User: Which surface of the YopX protein domain-containing protein does this minibinder cover?

Target: MATMIKFRAWENKNKTYLYNVQCAYDTLGGFVKYDDGEDADYEESCFGDFLDNKRYDVEQFTGLKDVNGNDIYVGDILKTKAGLIQIVDQGILAIDREDIISGFYANNLSDDKPHTFSYDDEIIGNVHANPELLEADK

Starting binder: SDYLSKAAVERIKNILKEGKADLYELAILMSYAMKYYAILKKGYYGEIELTKEEEELIEELLEGIKELFKKQGYEEYYEEQIEKLKQ

Here is the predicted structure of the unmutated complex.
Amino acid sequence: MATMIKFRAWENKNKTYLYNVQCAYDTLGGFVKYDDGEDADYEESCFGDFLDNKRYDVEQFTGLKDVNGNDIYVGDILKTKAGLIQIVDQGILAIDREDIISGFYANNLSDDKPHTFSYDDEIIGNVHANPELLEADK
Amino acid sequence: SDYLSKAAVERIKNILKEGKADLYELAILMSYAMKYYAILKKGYYGEIELTKEEEELIEELLEGIKELFKKQGYEEYYEEQIEKLKQ
């Protein structure tokens, strides 16, 4: 349960991710990291500042890891064992006439249908850094 | 004064008044709890000066946040985050 209180933020000016933004409490704390593990540079003094600033797209951890042990976040692009390209998202969906999904799901790019996650899924990018992957239906 | 933005205090109190918080609200509260704990620590060591009123408000907010985390089953998470600051 507590592992779900985990967020990253896409910073759209410098085009980079900051991780552990839920741990922001000052600019020098050393808990907010870039993807490579180096201390991030930022001016925000708390998590709420990341939420309030349009410079950031804050993305929630799903609670799941991909096949390589990497955390899966909203906005990640997954490739399934079968080769399907899927976008991680969250929300409330009607899948069949009476079925509803609430929470996180992997939306299949080719037919825009939601799927559950598999432990065999592999993160191949994200919608911010890898928009070219969203052109896969040619 | 400068340590206790009126907007921040109001945001914290509004979340606490509802008696339940989603994961985003818990992260907001935790972030403020860490900030205010660090401020109290600096005041204790004389690195900054806190008025008695500021100190009492910070302690009240920290206790309220801790109790909400405890109520929602996140007490261990709260303590782990604060422990990072005792270093």

Model: It covers a largely hydrophobic surface that includes the target's Ile5, Phe7, Tyr25, Phe31, Phe47 and Leu51, mainly using its own helices 2 and 4. All structures and outcomes here are computed predictions, not measurements. Each variant is built from the best design so far, called the reference, and compared with it.

User: How does the variant with serine 31 to asparagine and methionine 34 to glutamine fare?

Model: It is predicted to fare far worse. On helix 2, Asn31 adds a hydrogen bond to the backbone of target Gln22, but Gln34 loses methionine's packing against target Tyr25 and Phe31. Lost hydrophobic contact or crowding at position 31 may outweigh the extra bond.

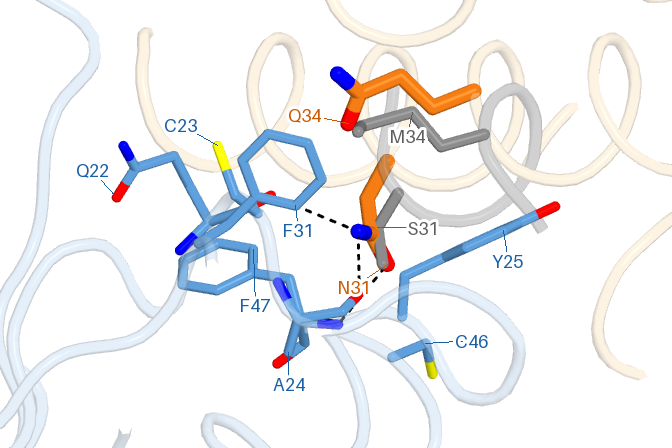
Serine 31 to asparagine and methionine 34 to glutamine, with old side chains gray, new ones orange, and target residues, including Tyr25 and Phe47, blue. Dashes in these pictures mark polar contacts in a single prediction; the text goes by what most predictions agree on, which may be fewer bonds.

User: How do arginine 11 to methionine and tyrosine 77 to phenylalanine affect the favourability of binding?

Model: Predicted favourability goes down sharply. Helix 1 loses its salt bridge to target Asp52, which uncharged methionine cannot replace. On helix 4, Phe77 still meets target Ile5 and trades Ala2 for Thr3. Either substitution could contribute.

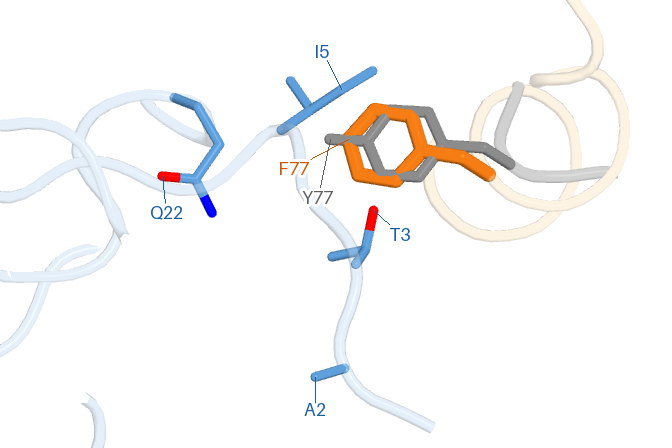
Tyrosine 77 to phenylalanine, near target Ala2, Thr3 and Ile5.

User: Would isoleucine 28 to threonine with alanine 38 to arginine be a step backward?

Model: Yes, modelled binding worsens. On helix 2, Thr28 exchanges packing against target Phe47 and Leu51 for a hydrogen bond to the Gly48 backbone. Arg38 leaves target Tyr25 for a salt bridge with Asp26. These polar links apparently do not repay the lost packing.

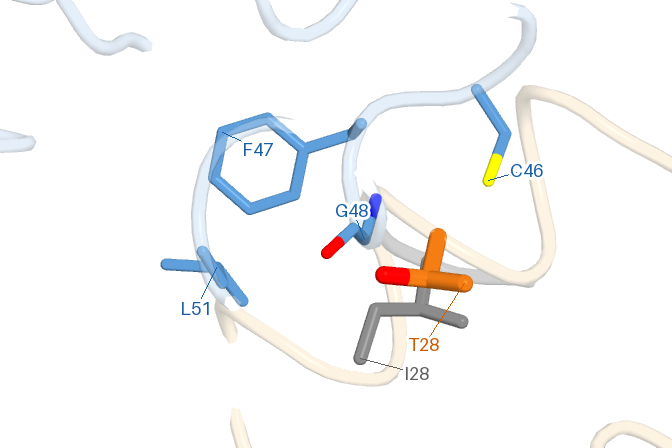
Isoleucine 28 to threonine, near target Phe47, Gly48 and Leu51.

User: Which way do leucine 26 to glutamine and glutamine 81 to phenylalanine shift affinity?

Model: Steeply downward, in the prediction. In the reference, Leu26 rests against target Ile5, while Gln81 on helix 4 only grazes target Cys23. The variant cannot be placed reliably, so there are no new contacts to explain the drop.

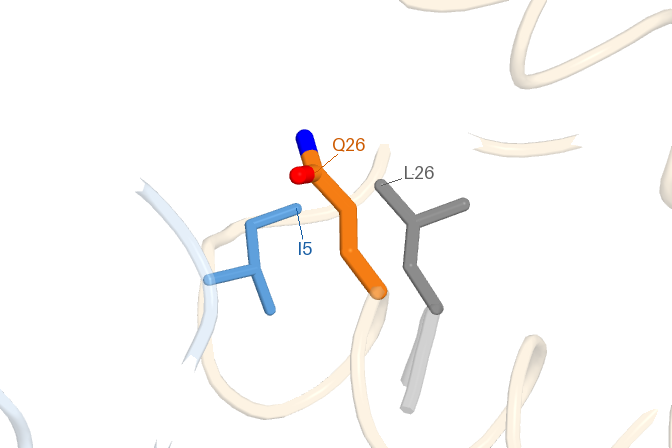
Leucine 26 to glutamine, beside target Ile5.

User: Are tyrosine 24 to histidine and methionine 34 to leucine together beneficial, detrimental or neutral?

Model: Detrimental, as computed. The binder's Tyr24 spans target Phe7, Phe47 and Leu51, whereas the smaller, more polar histidine reaches only Phe7. Leu34 keeps target Tyr25 but swaps Phe31 for Cys23. Thinner coverage of the hydrophobic surface is a plausible cause.

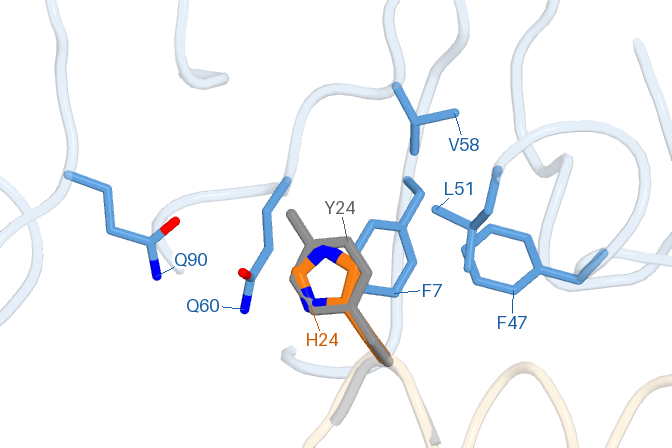
Tyrosine 24 to histidine, near target Phe7, Phe47 and Leu51.

User: How does serine 5 to aspartate with methionine 30 to leucine fare?

Model: It is predicted to fare better, and becomes the reference. Leu30 on helix 2 settles against target Gln22, where methionine has no lasting contact, and the binder's Tyr77 gains a hydrogen bond to the backbone of target Ile5. Binder position 5, in a loop, makes no stable contact either way. Leucine therefore seems the likelier contributor, though it is not tested alone.

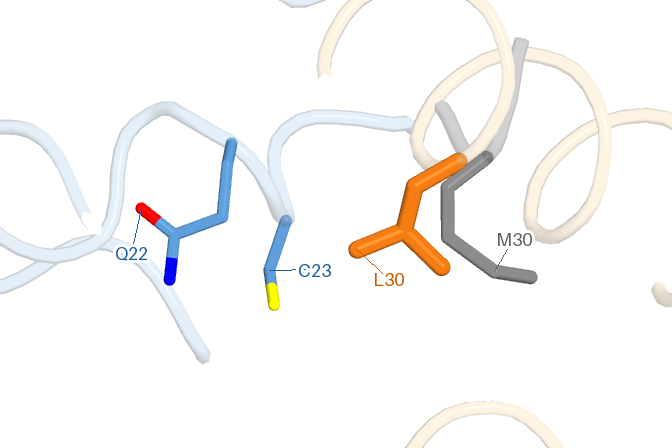
Methionine 30 to leucine, near target Gln22 and Cys23.

User: What does lysine 35 to alanine do to the favourability of binding?

Model: It is expected to go down. Lysine's long side chain lies against target Tyr25, which alanine scarcely reaches, and the binder's Ala38 and Leu85 lose that ring too. Lysine's hydrocarbon stem probably serves as a packing surface.

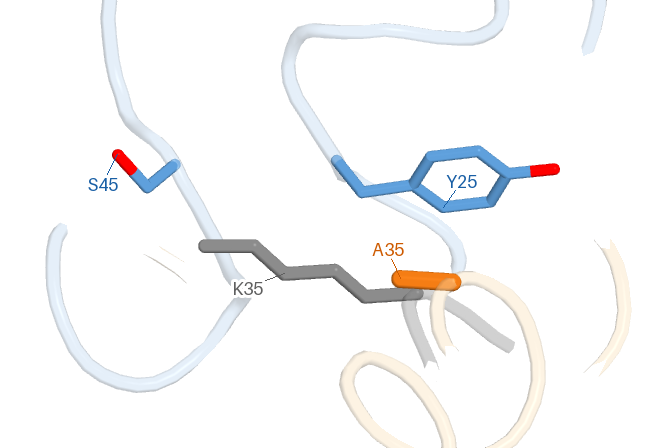
Lysine 35 to alanine, near target Tyr25 and Ser45.

User: Would alanine 38 to glutamate with tyrosine 77 to leucine set the binder back?

Model: Yes, predicted binding worsens greatly, and no reliable arrangement emerges. In the reference, Ala38 touches target Tyr25 and Tyr77 bonds to the backbone of target Ile5. Glutamate would put a charge beside the ring, and leucine's side chain cannot hydrogen bond, so either might be responsible.

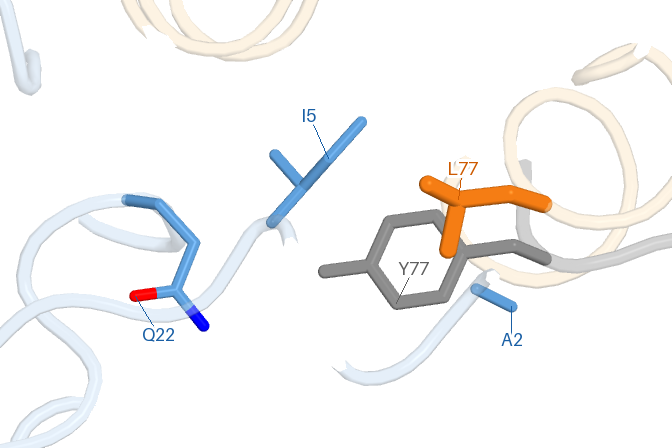
Tyrosine 77 to leucine, near target Ala2, Ile5 and Gln22.

User: Predict how leucine 23 to glutamine and leucine 26 to asparagine shift affinity.

Model: Upward; predicted affinity rises, and both substitutions enter the reference. On helix 2, Leu23 only touches target Thr3, whereas Gln23 lies against target Met4 and bonds to the Met1 backbone. Asn26 preserves the contact with target Ile5. Available backbone groups at the target's N-terminus may suit a polar partner.

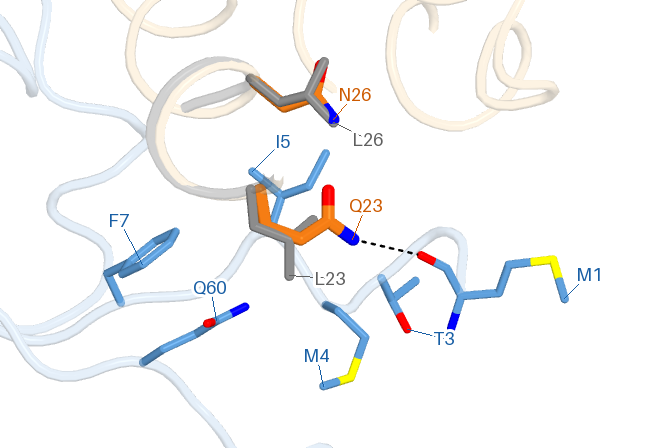
Leucine 23 to glutamine and leucine 26 to asparagine, near target Met1, Thr3, Met4 and Ile5.

User: Choose a label for tyrosine 77 to glutamine: beneficial, detrimental or neutral.

Model: Beneficial, by prediction, so it is carried forward. Like tyrosine, glutamine touches target Ile5 and bonds to its backbone. Nearby, the binder's Gln23 moves a backbone hydrogen bond from target Met1 to Thr3 and reaches Gln60, while the binder's Phe69 gains contact with Ile5. The slimmer side chain may let its neighbours fit more closely.

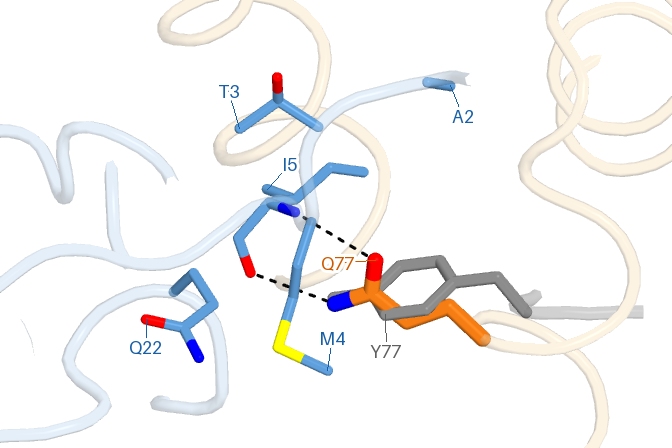
Tyrosine 77 to glutamine, near target Thr3 and Ile5.

User: How is binding favourability affected by asparagine 26 to leucine with serine 31 to asparagine?

Model: Computed favourability falls a long way. Leu26 still meets target Ile5, and Asn31 again adds a bond to the backbone of target Gln22. However, the binder shifts, separating its Gln23 from target Thr3 and its Tyr32 from target Cys46. Both Asn31 variants do poorly, suggesting limited room there, although neither isolates that substitution.

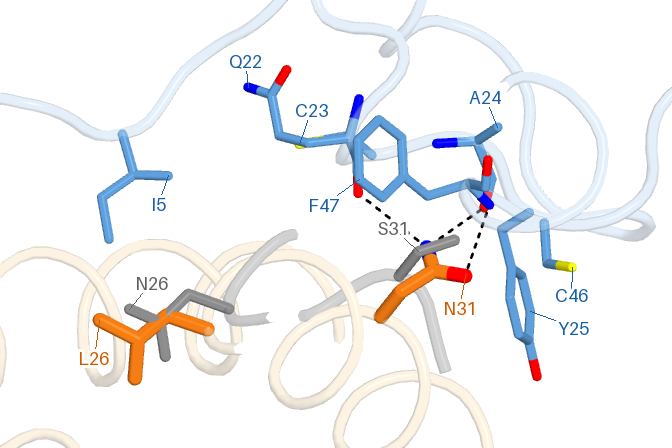
Asparagine 26 to leucine and serine 31 to asparagine, near target Ile5, Gln22 and Phe47.

User: How does glutamine 23 to isoleucine with glutamine 77 to leucine compare with the reference?

Model: It fares far worse in the prediction. Both new side chains pack around target Ile5, but the glutamines' hydrogen bonds to the backbone of target Thr3, Met4 and Ile5 disappear. Hydrophobic contact seems a poor replacement along this stretch.

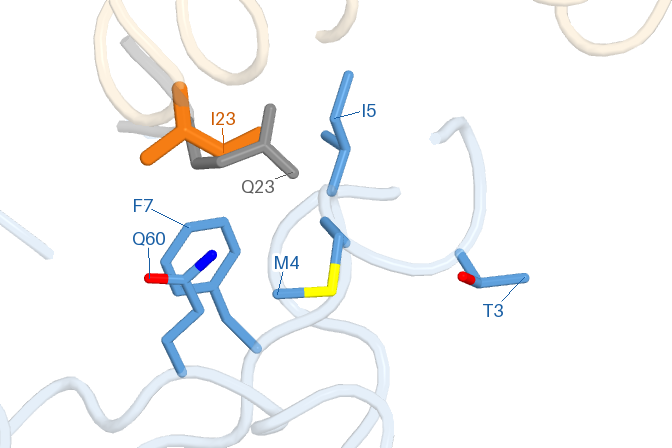
Glutamine 23 to isoleucine, near target Thr3, Met4, Phe7 and Gln60.

User: Would serine 31 to histidine with lysine 35 to tyrosine be a step backward?

Model: Yes, modelled binding is much weaker. His31 lacks serine's bonds to the backbone of target Ala24 and Phe47, and Tyr35 keeps target Tyr25 but loses the bond to Ser45. The binder sits differently, perhaps to accommodate the two rings.

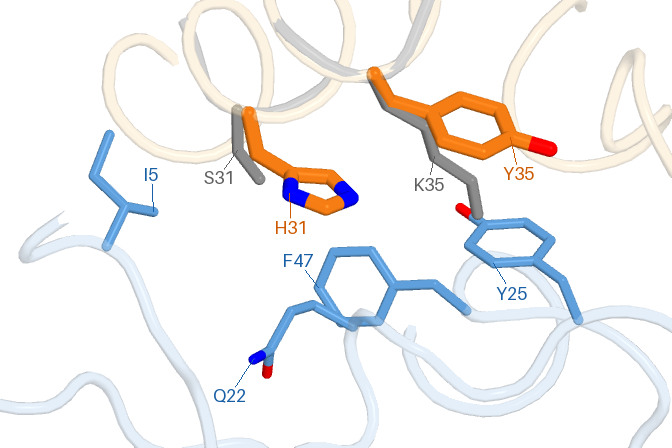
Serine 31 to histidine and lysine 35 to tyrosine near target Gln22, Tyr25 and Phe47, with the old binder overlaid on the new pose.

User: In which direction do glutamine 72 to leucine and tyrosine 74 to glutamine move affinity?

Model: Downward; a large drop is predicted, with no dependable placement. Gln72 on helix 3 only brushes target Ala2, but Tyr74 on helix 4 covers target Ala2, Thr3 and Ile5 and bonds to the Thr3 backbone. Losing that broad ring is the likelier cause.

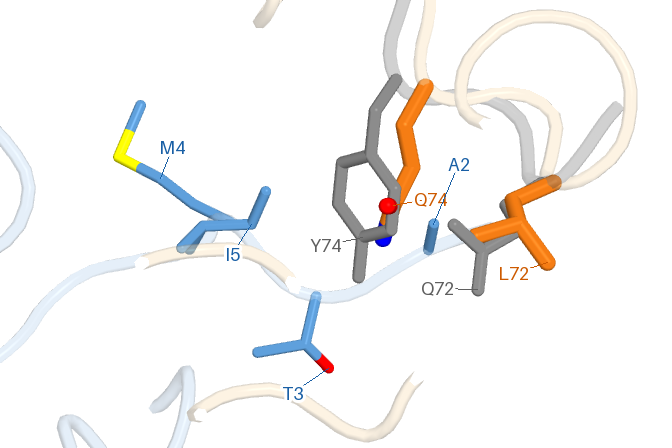
Glutamine 72 to leucine and tyrosine 74 to glutamine, overlaid on the reference pose near target Ala2, Thr3 and Ile5.

User: Which label fits alanine 27 to isoleucine: beneficial, detrimental or neutral?

Model: Strongly detrimental, as modelled. The binder's Ala27 nestles among target Phe7, Gln22 and Phe47, and with isoleucine no convincing complex emerges. A space that fits a methyl group probably cannot take a branched side chain.

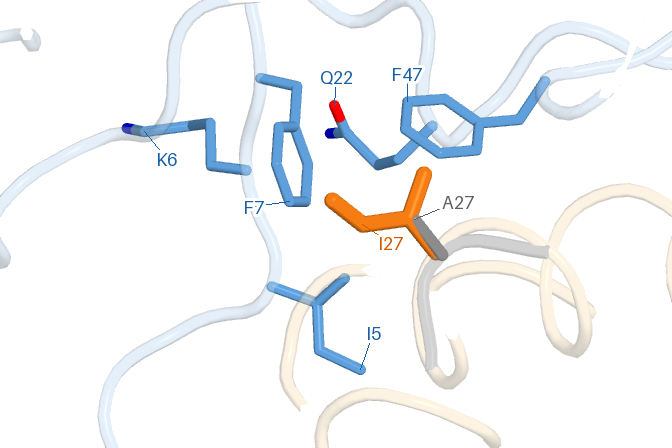
Alanine 27 to isoleucine, overlaid on the reference pose near target Phe7, Gln22 and Phe47.

User: How does asparagine 26 to tryptophan with serine 31 to tyrosine fare?

Model: It is predicted to fare far worse, and its placement is uncertain. In the reference, Asn26 lies against target Ile5 and Ser31 against target Cys46 and Phe47. Large rings here would plausibly hold helix 2 off the surface.

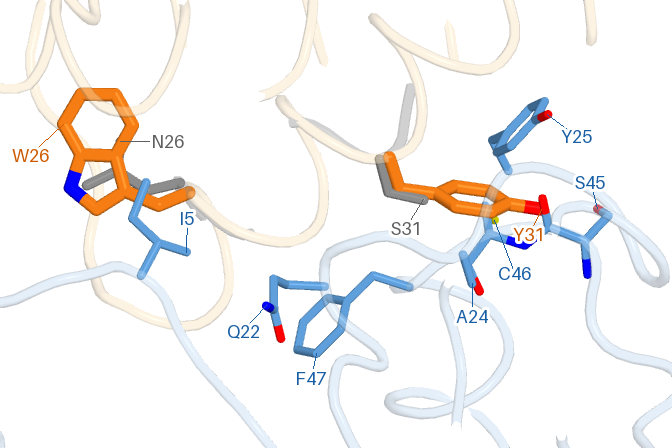
Asparagine 26 to tryptophan and serine 31 to tyrosine, overlaid on the reference pose near target Ile5, Cys46 and Phe47.

User: Which design is best overall, and what does this target want from a binder?

Model: The best carries serine 5 to aspartate, leucine 23 to glutamine, leucine 26 to asparagine, methionine 30 to leucine and tyrosine 77 to glutamine. Its predicted binding is far better than the starting binder's, and its interface is modelled with confidence.

Final binder: SDYLDKAAVERIKNILKEGKADQYENAILLSYAMKYYAILKKGYYGEIELTKEEEELIEELLEGIKELFKKQGYEEQYEEQIEKLKQ

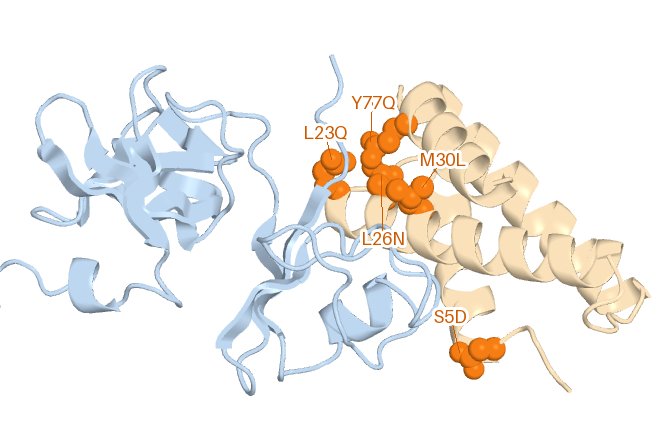
The final complex, with the target pale blue, the binder pale orange and the substituted side chains as orange spheres.

The predictions favour small residues where helix 2 approaches target Phe47: alanine at 27 and a backbone-bonding serine at 31. Around these they favour broad packing, with the binder's Tyr24 and Ile28 on the target's Phe7, Phe47 and Leu51 patch, and the binder's Met34, Lys35 and Ala38 around target Tyr25. Along the target's N-terminal backbone, they favour side chains that both pack and hydrogen bond, namely the binder's Gln23, Tyr74 and Gln77. The salt bridge from binder Arg11 to target Asp52 also appears worth keeping.

Only binder positions 27, 35 and 77 are tested singly, so the rest is less certain. On this evidence, the predictions disfavour bulk at 27 or 31, purely hydrophobic side chains at 23 and 77, trimming Lys35 to alanine, and giving up packing on the target's aromatic rings for an extra polar contact.